The surface of the bacterial quinol monooxygenase YgiN considered here posed a problem of mixed chemistry. Nonpolar side chains from its helices and strands lay among arginines and a glutamate, so a binder had to cover greasy patches while accommodating the charges beside them. All structures and outcomes below were computed by a structure prediction model, not measured, and real binding may differ.

The target sequence was: MLIVTGTIELDEDSVAPAREAARVMMEETRREDGCLTYEFAQVIGTETRFRIYEEWRDRAALEAHFATPHMATFRAALAGLNVVSRRLVTISDGRIEPL

The starting nanobody was: EVQLVESGGGTVQPGGSLRLSCEVSGTEGFFIFMGWDRQAPGKQRELVATIFFNGAIHYADSVKGRFAISRDKDKNTVYLEMNNLKPEDTAVYYCDVDVYYEDRGIFEHSWGQGTQVTVSS

Predicted starting complex, target first:
Amino acid sequence: MLIVTGTIELDEDSVAPAREAARVMMEETRREDGCLTYEFAQVIGTETRFRIYEEWRDRAALEAHFATPHMATFRAALAGLNVVSRRLVTISDGRIEPL
Amino acid sequence: EVQLVESGGGTVQPGGSLRLSCEVSGTEGFFIFMGWDRQAPGKQRELVATIFFNGAIHYADSVKGRFAISRDKDKNTVYLEMNNLKPEDTAVYYCDVDVYYEDRGIFEHSWGQGTQVTVSS
Repeated sequence: MLIVTGTIELDEDSVAPAREAARVMMEETRREDGCLTYEFAQVIGTETRFRIYEEWRDRAALEAHFATPHMATFRAALAGLNVVSRRLVTISDGRIEPL
Repeated sequence: EVQLVESGGGTVQPGGSLRLSCEVSGTEGFFIFMGWDRQAPGKQRELVATIFFNGAIHYADSVKGRFAISRDKDKNTVYLEMNNLKPEDTAVYYCDVDVYYEDRGIFEHSWGQGTQVTVSS
């Protein structure tokens, strides 16, 4: 299992169009084979900061995701927006244990 | 450090053609995609074309059928062949790449400095 997570910061004028693009992206991505979790979440107390959290079965599933038509649509929607910062990482070889 | 060098911009008359090139160096990461954006004066930047690691291609509707993106995997170079150019294609064209570094588990999206394309009679 591969985790992709991080944050994205937008300027105020980009938030509404980005939320709509993200909604469509989440709907399409959740239909992909090998997508286990796919979430864009607005950080409580902010209007412009988003947490990104994804779980993929393996690297092959993540690579297939990058080349989907909805990824291209999402990239096009974001190209005209002001993304102030973006930090994404992968986490691999993690063990899930109950608390 | 990723370095992107664009070339091939210039001034042409309507109906003309140009070929843009972008050489990418300074990294051994996995290229998720390579592509071209453009920004005309007073307008928002827009996506023009993208080529993904598996060869899949996307074009903006405004350039479909006139522009062709390609890459040379041996040289880490992406090309944009622009045909039947129109005044509305006048913009600064930016090469961009998205790179995954497996050893660090990070993603990095980078743009070049841009190359001017001007279409005028």

Residues are numbered sequentially along each chain, not by an antibody scheme. In the starting model, the binder's CDR1 and CDR2 loops faced the target's helical residues from Glu63 to Arg75, while CDR3 reached the target's Arg59, Arg75 and the strand from Arg86 to Thr90. Each candidate was made from, and compared with, the best design so far, called the parent. Mutations were discarded unless stated otherwise.

## Candidate 1

With T50Q/G105W, predicted binding was greatly reduced. In the parent, Thr50 of CDR2 hydrogen-bonded to the target's Arg75, and Gly105 of CDR3 paired its backbone with that of the target's Thr90. The candidate could not be placed reliably on the target. A bulky indole may have disturbed the backbone pairing, although the longer glutamine could also have been responsible.

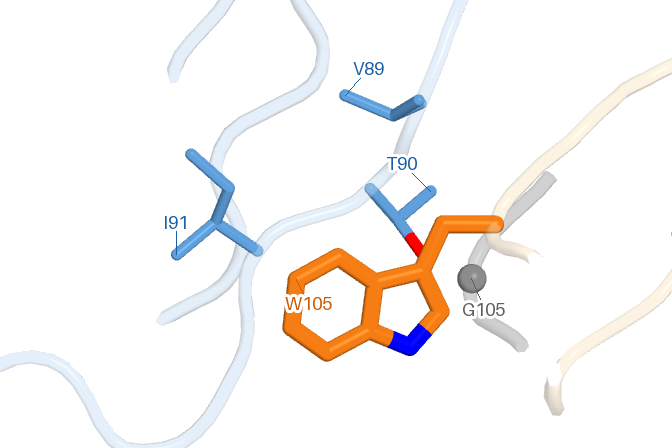
G105W is shown near target Val89, Thr90 and Ile91, with the old residue gray, the new side chain orange and target residues blue. Only one of the repeated predictions is pictured each time, with dashes for its possible hydrogen bonds; the discussion ignores those that don't recur across predictions.

## Candidate 2

F107L/H109Y, both in CDR3, was predicted to bind worse. The parent's Phe107 lay against target Val4, Phe66, Leu88, Val89 and Thr90 and formed a backbone hydrogen bond with Leu88. Leucine retained only the packing against Leu88. Tyr109 rested on the target's Arg86, which histidine had merely grazed, but this apparently did not make up for the lost ring.

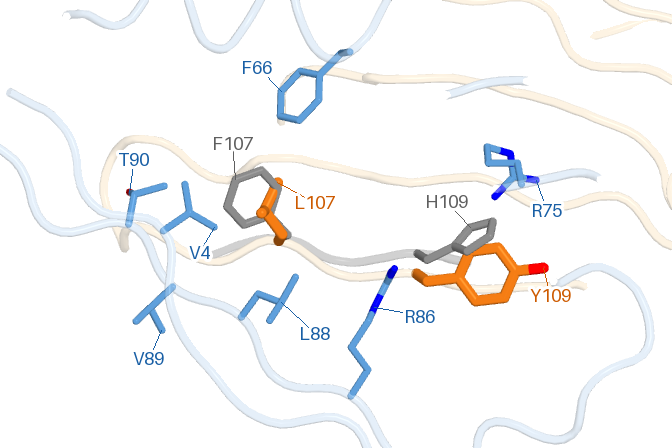
F107L/H109Y is shown with target Val4, Phe66, Arg86, Leu88 and Thr90.

## Candidate 3

Under Y100N/F107L, the modelled interface deteriorated severely, and no dependable binding geometry emerged. In the parent, Tyr100 of CDR3 lay against target Arg59 and Thr90 and hydrogen-bonded to the latter. Replacing it along with Phe107 probably removed too much aromatic surface from the loop.

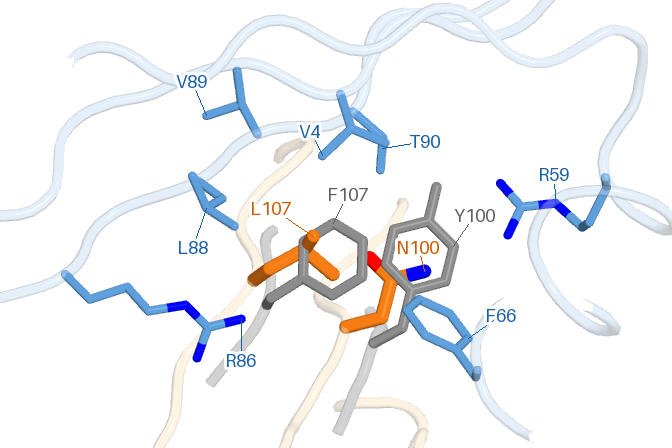
Y100N/F107L is shown with target Arg59, Phe66, Leu88 and Thr90.

## Candidate 4

F52T/Y100G reduced predicted binding. Phe52 in CDR2 had covered target Phe66, Ala67 and Ala72, whereas the short threonine only brushed the first two. Gly100, lacking a side chain, made no lasting contact. The binder's Phe33 picked up target Phe66 and Met71, seemingly too little to replace the missing rings.

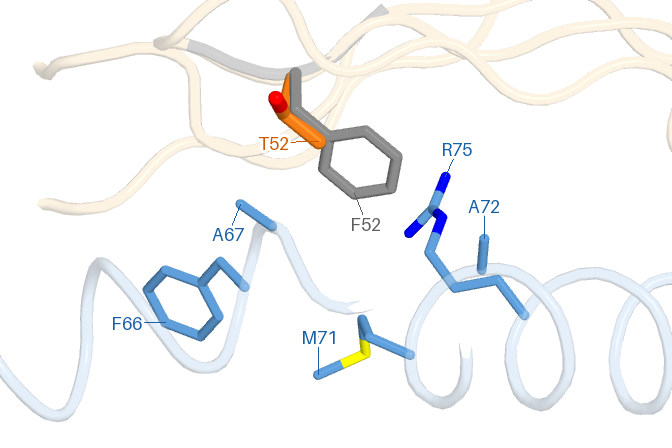
F52T is shown with target Phe66, Ala67, Met71 and Ala72.

## Candidate 5

The F33L/D98V candidate was predicted to bind far worse, and its position on the target was uncertain. In the parent, Phe33 of CDR1 leaned on target Arg75, and Asp98 of CDR3 formed a salt bridge with target Arg86. Valine cannot pair with a charge, which offered a plausible explanation, though its effect could not be separated from that of Leu33.

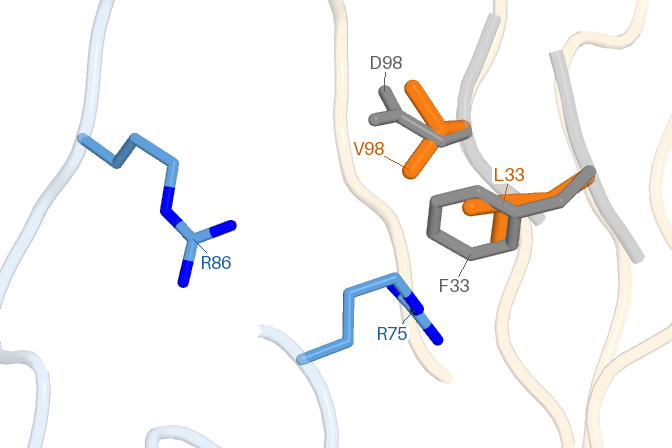
F33L/D98V is shown with target Arg75 and Arg86.

## Candidate 6

With Y100E/F107L, the modelled interface deteriorated. Glu100 formed a salt bridge with target Arg59 but gave up tyrosine's contacts with target Thr90. Leu107 kept the backbone bond to target Leu88, yet no longer reached Val4, Phe66 or Val89. An added charge pair apparently could not substitute for broad aromatic packing.

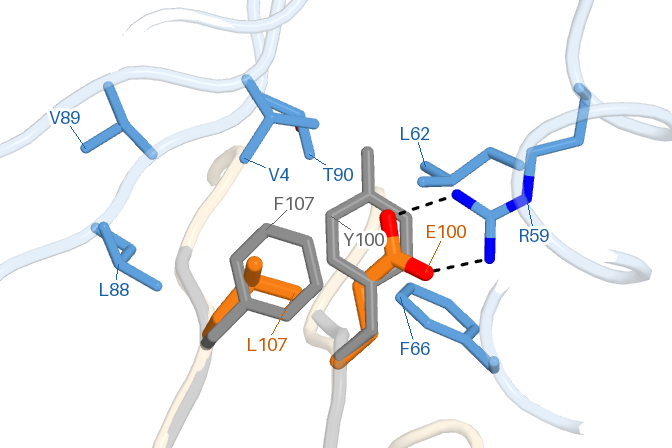
Y100E/F107L is shown with target Val4, Arg59, Phe66, Leu88 and Thr90.

## Candidate 7

Predicted binding was sharply reduced by F52Y/Y100R. Tyr52 gained a hydrogen bond to target Arg75 while losing contact with Ala72. Arg100 preserved the hydrogen bond to target Thr90, but brought its positive charge close to target Arg59. Repulsion between the arginines was a likely contributor.

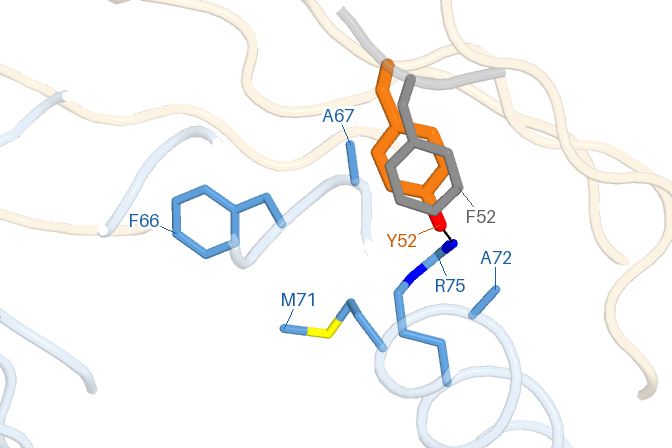
F52Y is shown with target Phe66, Ala67, Ala72 and Arg75.

## Candidate 8

With F53H/D98E, predicted binding was improved, and this candidate became the parent. Phe53 in CDR2 had simply rested against target Glu63; histidine kept that contact and added a hydrogen bond to the Glu63 backbone. Glu98 maintained the salt bridge to target Arg86 with a side chain one methylene longer. The polar ring, the extra reach or both may have produced the gain.

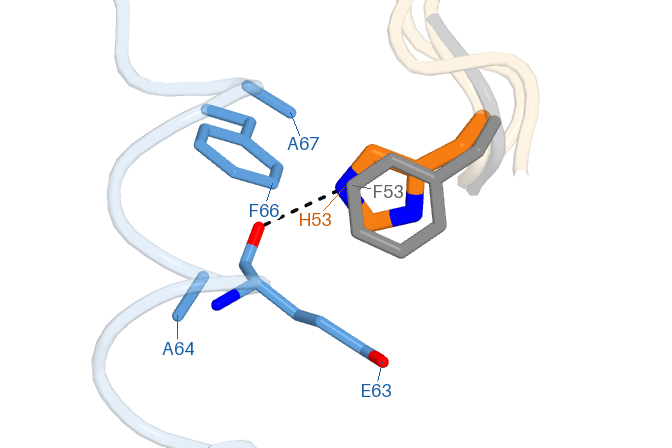
F53H is shown with target Glu63, Ala64, Phe66 and Ala67.

## Candidate 9

I32V/Y100F was predicted to bind worse than the new parent. Val32 in CDR1 still touched target Phe66, as isoleucine had. Phe100 stayed against target Arg59 and Thr90, but without a hydroxyl it lost the hydrogen bond to Thr90. This suggested that the bond mattered, although the smaller valine may also have carried a cost.

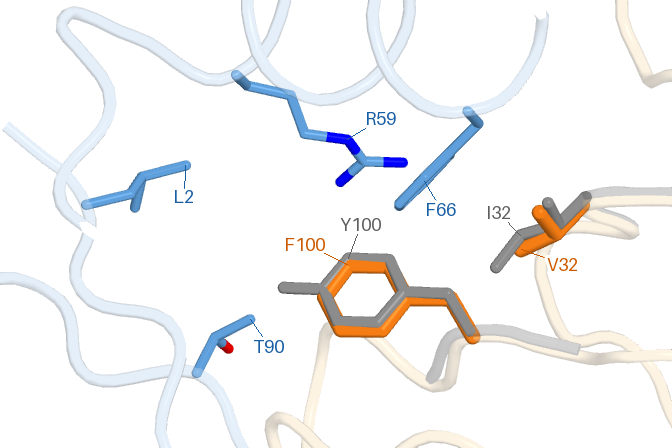
I32V/Y100F is shown with target Arg59, Phe66 and Thr90.

## Candidate 10

A56S/Y100W improved the modelled interface, and both mutations passed into the next parent. Trp100 kept tyrosine's contacts, including a hydrogen bond to target Thr90, and extended onto target Leu62 and Phe66. Indole offers a larger nonpolar face while still carrying a hydrogen-bond donor. Residue 56 in CDR2 only skimmed target Ala67 before and after, so tryptophan was the likelier cause, though it was not tested alone.

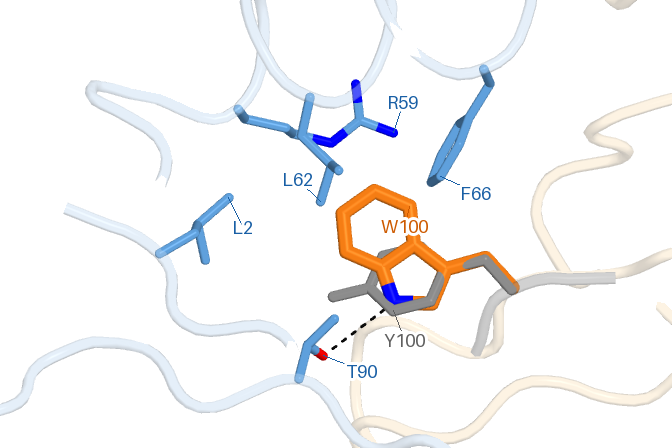
Y100W is shown with target Arg59, Leu62, Phe66 and Thr90.

## Candidate 11

The CDR1 mutations F30I/F33L greatly reduced predicted binding. Phe30 had lain across target Glu63 and Phe66, whereas isoleucine made only glancing contact with Arg59. Leu33 still met target Arg75, but the binder's Thr50 and His53 lost their hydrogen bonds to the target. The CDR1 rings may therefore have helped to position CDR2 as well.

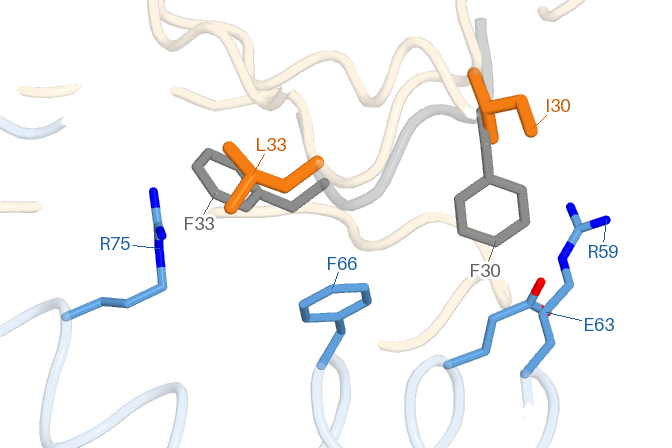
F30I/F33L is shown with target Arg59, Glu63, Phe66 and Arg75.

## Candidate 12

I32W/T50N was predicted to bind much worse and gave no trustworthy arrangement of the complex. In the parent, Ile32 sat against target Phe66 and Thr50 hydrogen-bonded to target Arg75. Tryptophan may have been too large for the first site, or asparagine poorly shaped for the second.

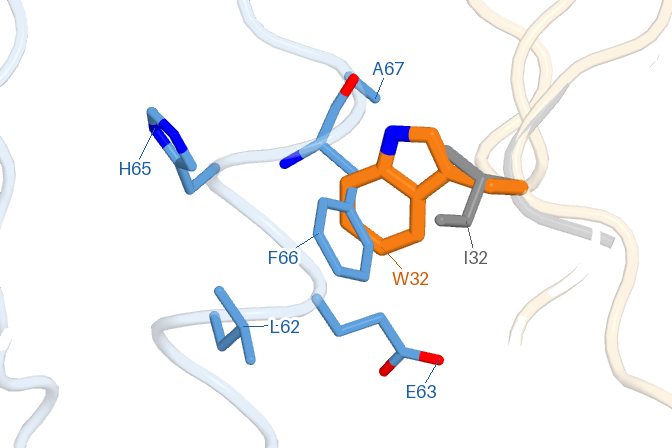
I32W is shown laid onto the parent's pose, near target Leu62, Glu63 and Phe66.

## Candidate 13

After N54L/F107Y, the modelled interface deteriorated markedly. Leu54 in CDR2 settled against target Ala67, which asparagine had scarcely reached. Tyr107 kept this parent's contacts with target Phe66, Leu88 and Thr90, adding Val4 and a backbone bond to Leu88. Despite some packing lost elsewhere, the contacts did not explain so large a decline. One possibility was the cost of burying a hydroxyl among nonpolar groups.

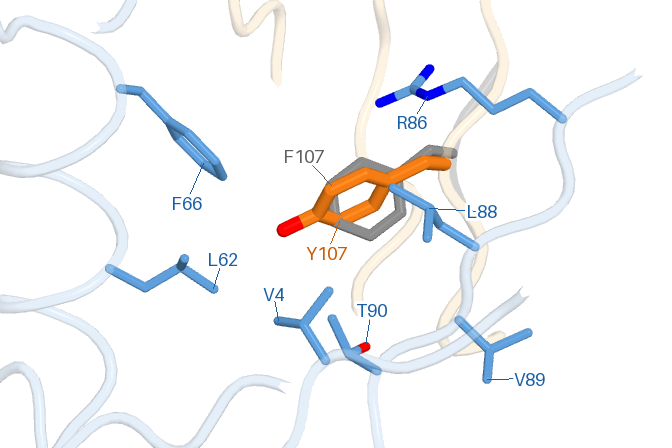
F107Y is shown with target Val4, Phe66, Leu88 and Thr90.

## Candidate 14

F33M/G105A left predicted binding essentially unchanged, and the parent was retained. Ala105 preserved the backbone bond to target Thr90, suggesting room for a methyl group. Met33 largely withdrew from target Arg75, which lost its bonds to the binder's Thr50 and Asp96 but gained a salt bridge to Glu98 and packing from Phe52. These exchanges may have roughly cancelled.

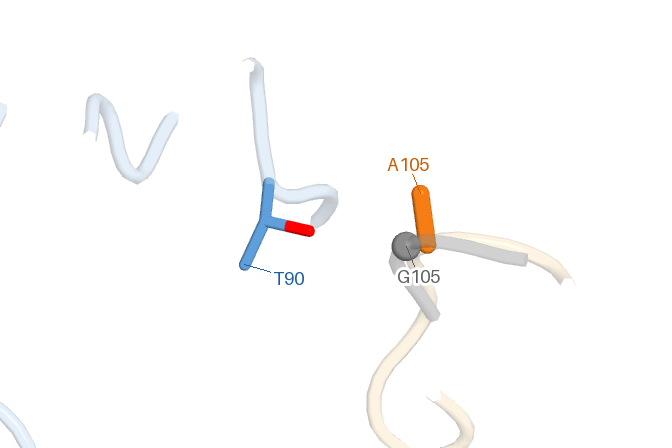
G105A is shown with target Thr90.

## Candidate 15

The H53D/F107Y candidate was predicted to bind far worse. Asp53 lost histidine's hold on target Glu63 and Ala67, plausibly because its carboxylate was repelled by the glutamate. Tyr107 again added target Val4 to phenylalanine's contacts. Tyrosine here had now accompanied two large declines, which cast suspicion on its hydroxyl without isolating it.

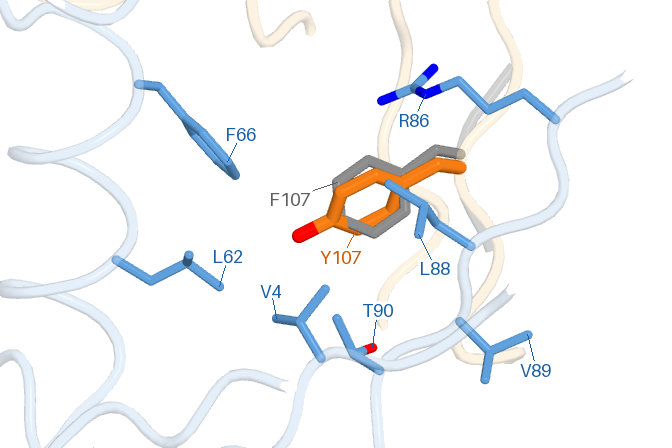
F107Y is shown among target Val4, Leu62, Phe66, Leu88 and Thr90.

## Candidate 16

Predicted binding was reduced with F30E/I32L. Glu30 traded phenylalanine's packing for a salt bridge to target Arg59, but also came near the like charge of target Glu63. Leu32 kept contact with target Phe66, while the binder's Trp100 lost both that residue and its bond to target Thr90. Where opposite target charges lie close together, attraction to one may be offset by repulsion from the other.

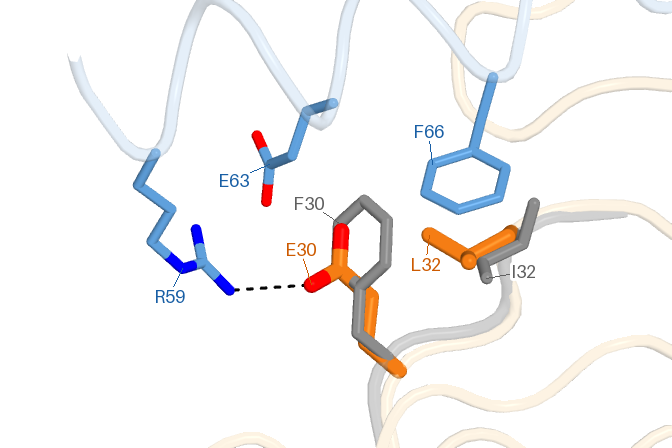
F30E/I32L is shown with target Arg59, Glu63 and Phe66.

## Candidate 17

E98G/W100M caused the modelled interface to deteriorate severely, leaving no convincing placement of the binder. Glycine removed the carboxylate that had paired with target Arg86. Methionine lacked the flat ring that had spanned target Arg59, Leu62 and Phe66, as well as a donor for Thr90. Either loss could have loosened CDR3.

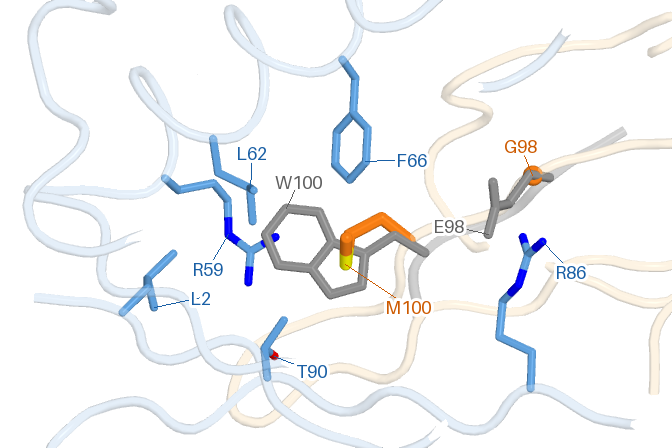
E98G/W100M is shown with target Arg59, Leu62, Phe66, Arg86 and Thr90.

## Candidate 18

With F33R/F52Y, the nanobody was predicted to bind worse. Arg33 lay against target Arg75 as phenylalanine had, but now set two positive charges side by side. Arg75 gained a hydrogen bond with the binder's Tyr52 and a salt bridge with Glu98, while losing its bonds to Thr50 and Asp96. Repulsion may have tipped this exchange into a net loss.

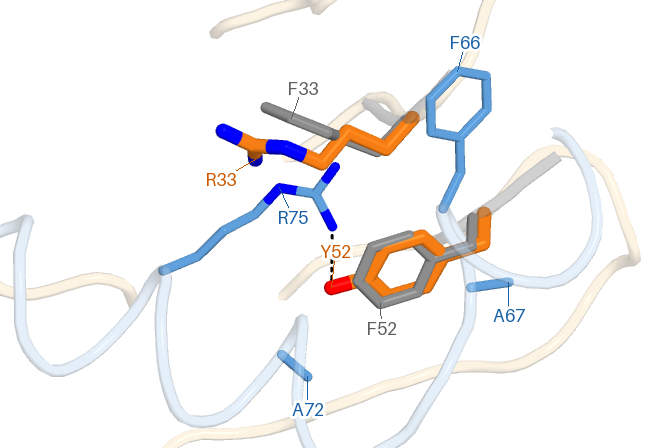
F33R/F52Y is shown with target Phe66, Ala67, Ala72 and Arg75.

## Candidate 19

F33K/G105L strongly reduced predicted binding, and the complex could not be modelled with confidence. Lysine put a positive charge where Phe33 had met target Arg75, and leucine added bulk where Gly105 had paired with the backbone of target Thr90. Repulsion and crowding were both reasonable inferences, given that the uncharged methionine and small alanine had been tolerated at these positions.

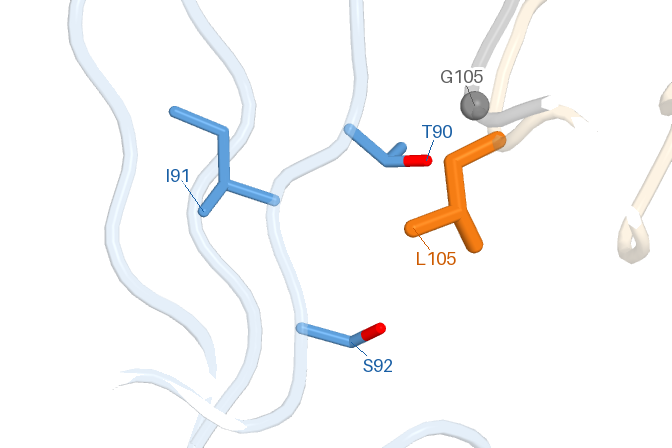
G105L is shown laid onto the parent's pose, near target Thr90, Ile91 and Ser92.

## The resulting design

The best design was candidate 10, which carried F53H/A56S/D98E/Y100W. It was predicted to bind far better than the starting nanobody, and its interface was modelled with confidence.

Its sequence was: EVQLVESGGGTVQPGGSLRLSCEVSGTEGFFIFMGWDRQAPGKQRELVATIFHNGSIHYADSVKGRFAISRDKDKNTVYLEMNNLKPEDTAVYYCDVEVWYEDRGIFEHSWGQGTQVTVSS

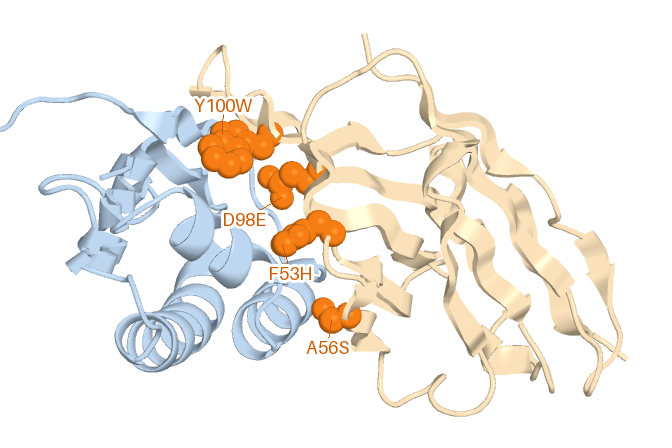
The whole final complex is shown with the target pale blue, the binder pale orange and the side chains that differ from the start as orange spheres.

Because mutations came in pairs, preferences at single positions remained inferences. In the binder's CDR3, the predictions favored a large ring able to donate a hydrogen bond at position 100, best of all tryptophan, and phenylalanine at 107, together covering target Leu62, Phe66, Leu88 and Thr90. They also favored a small residue at 105, where the backbones paired, and an acid at 98 facing target Arg86. The binder's Asp96 and Glu102 paired with target Arg75 and Arg59, and framework Gln44 and Arg45 bonded to the backbone of target Gly80, but these were never varied.

Along the target's helices, the favored binder had phenylalanines at 30 and 52, isoleucine at 32 and histidine at 53, with threonine at 50 and an uncharged residue such as phenylalanine at 33 beside target Arg75. The predictions argued against positive charge at binder positions 33 and 100, negative charge at 30 and 53, bulk at 105, and either leucine or tyrosine at 107. Overall, they favored keeping the existing packing and charge pairs while adding compatible contacts to them.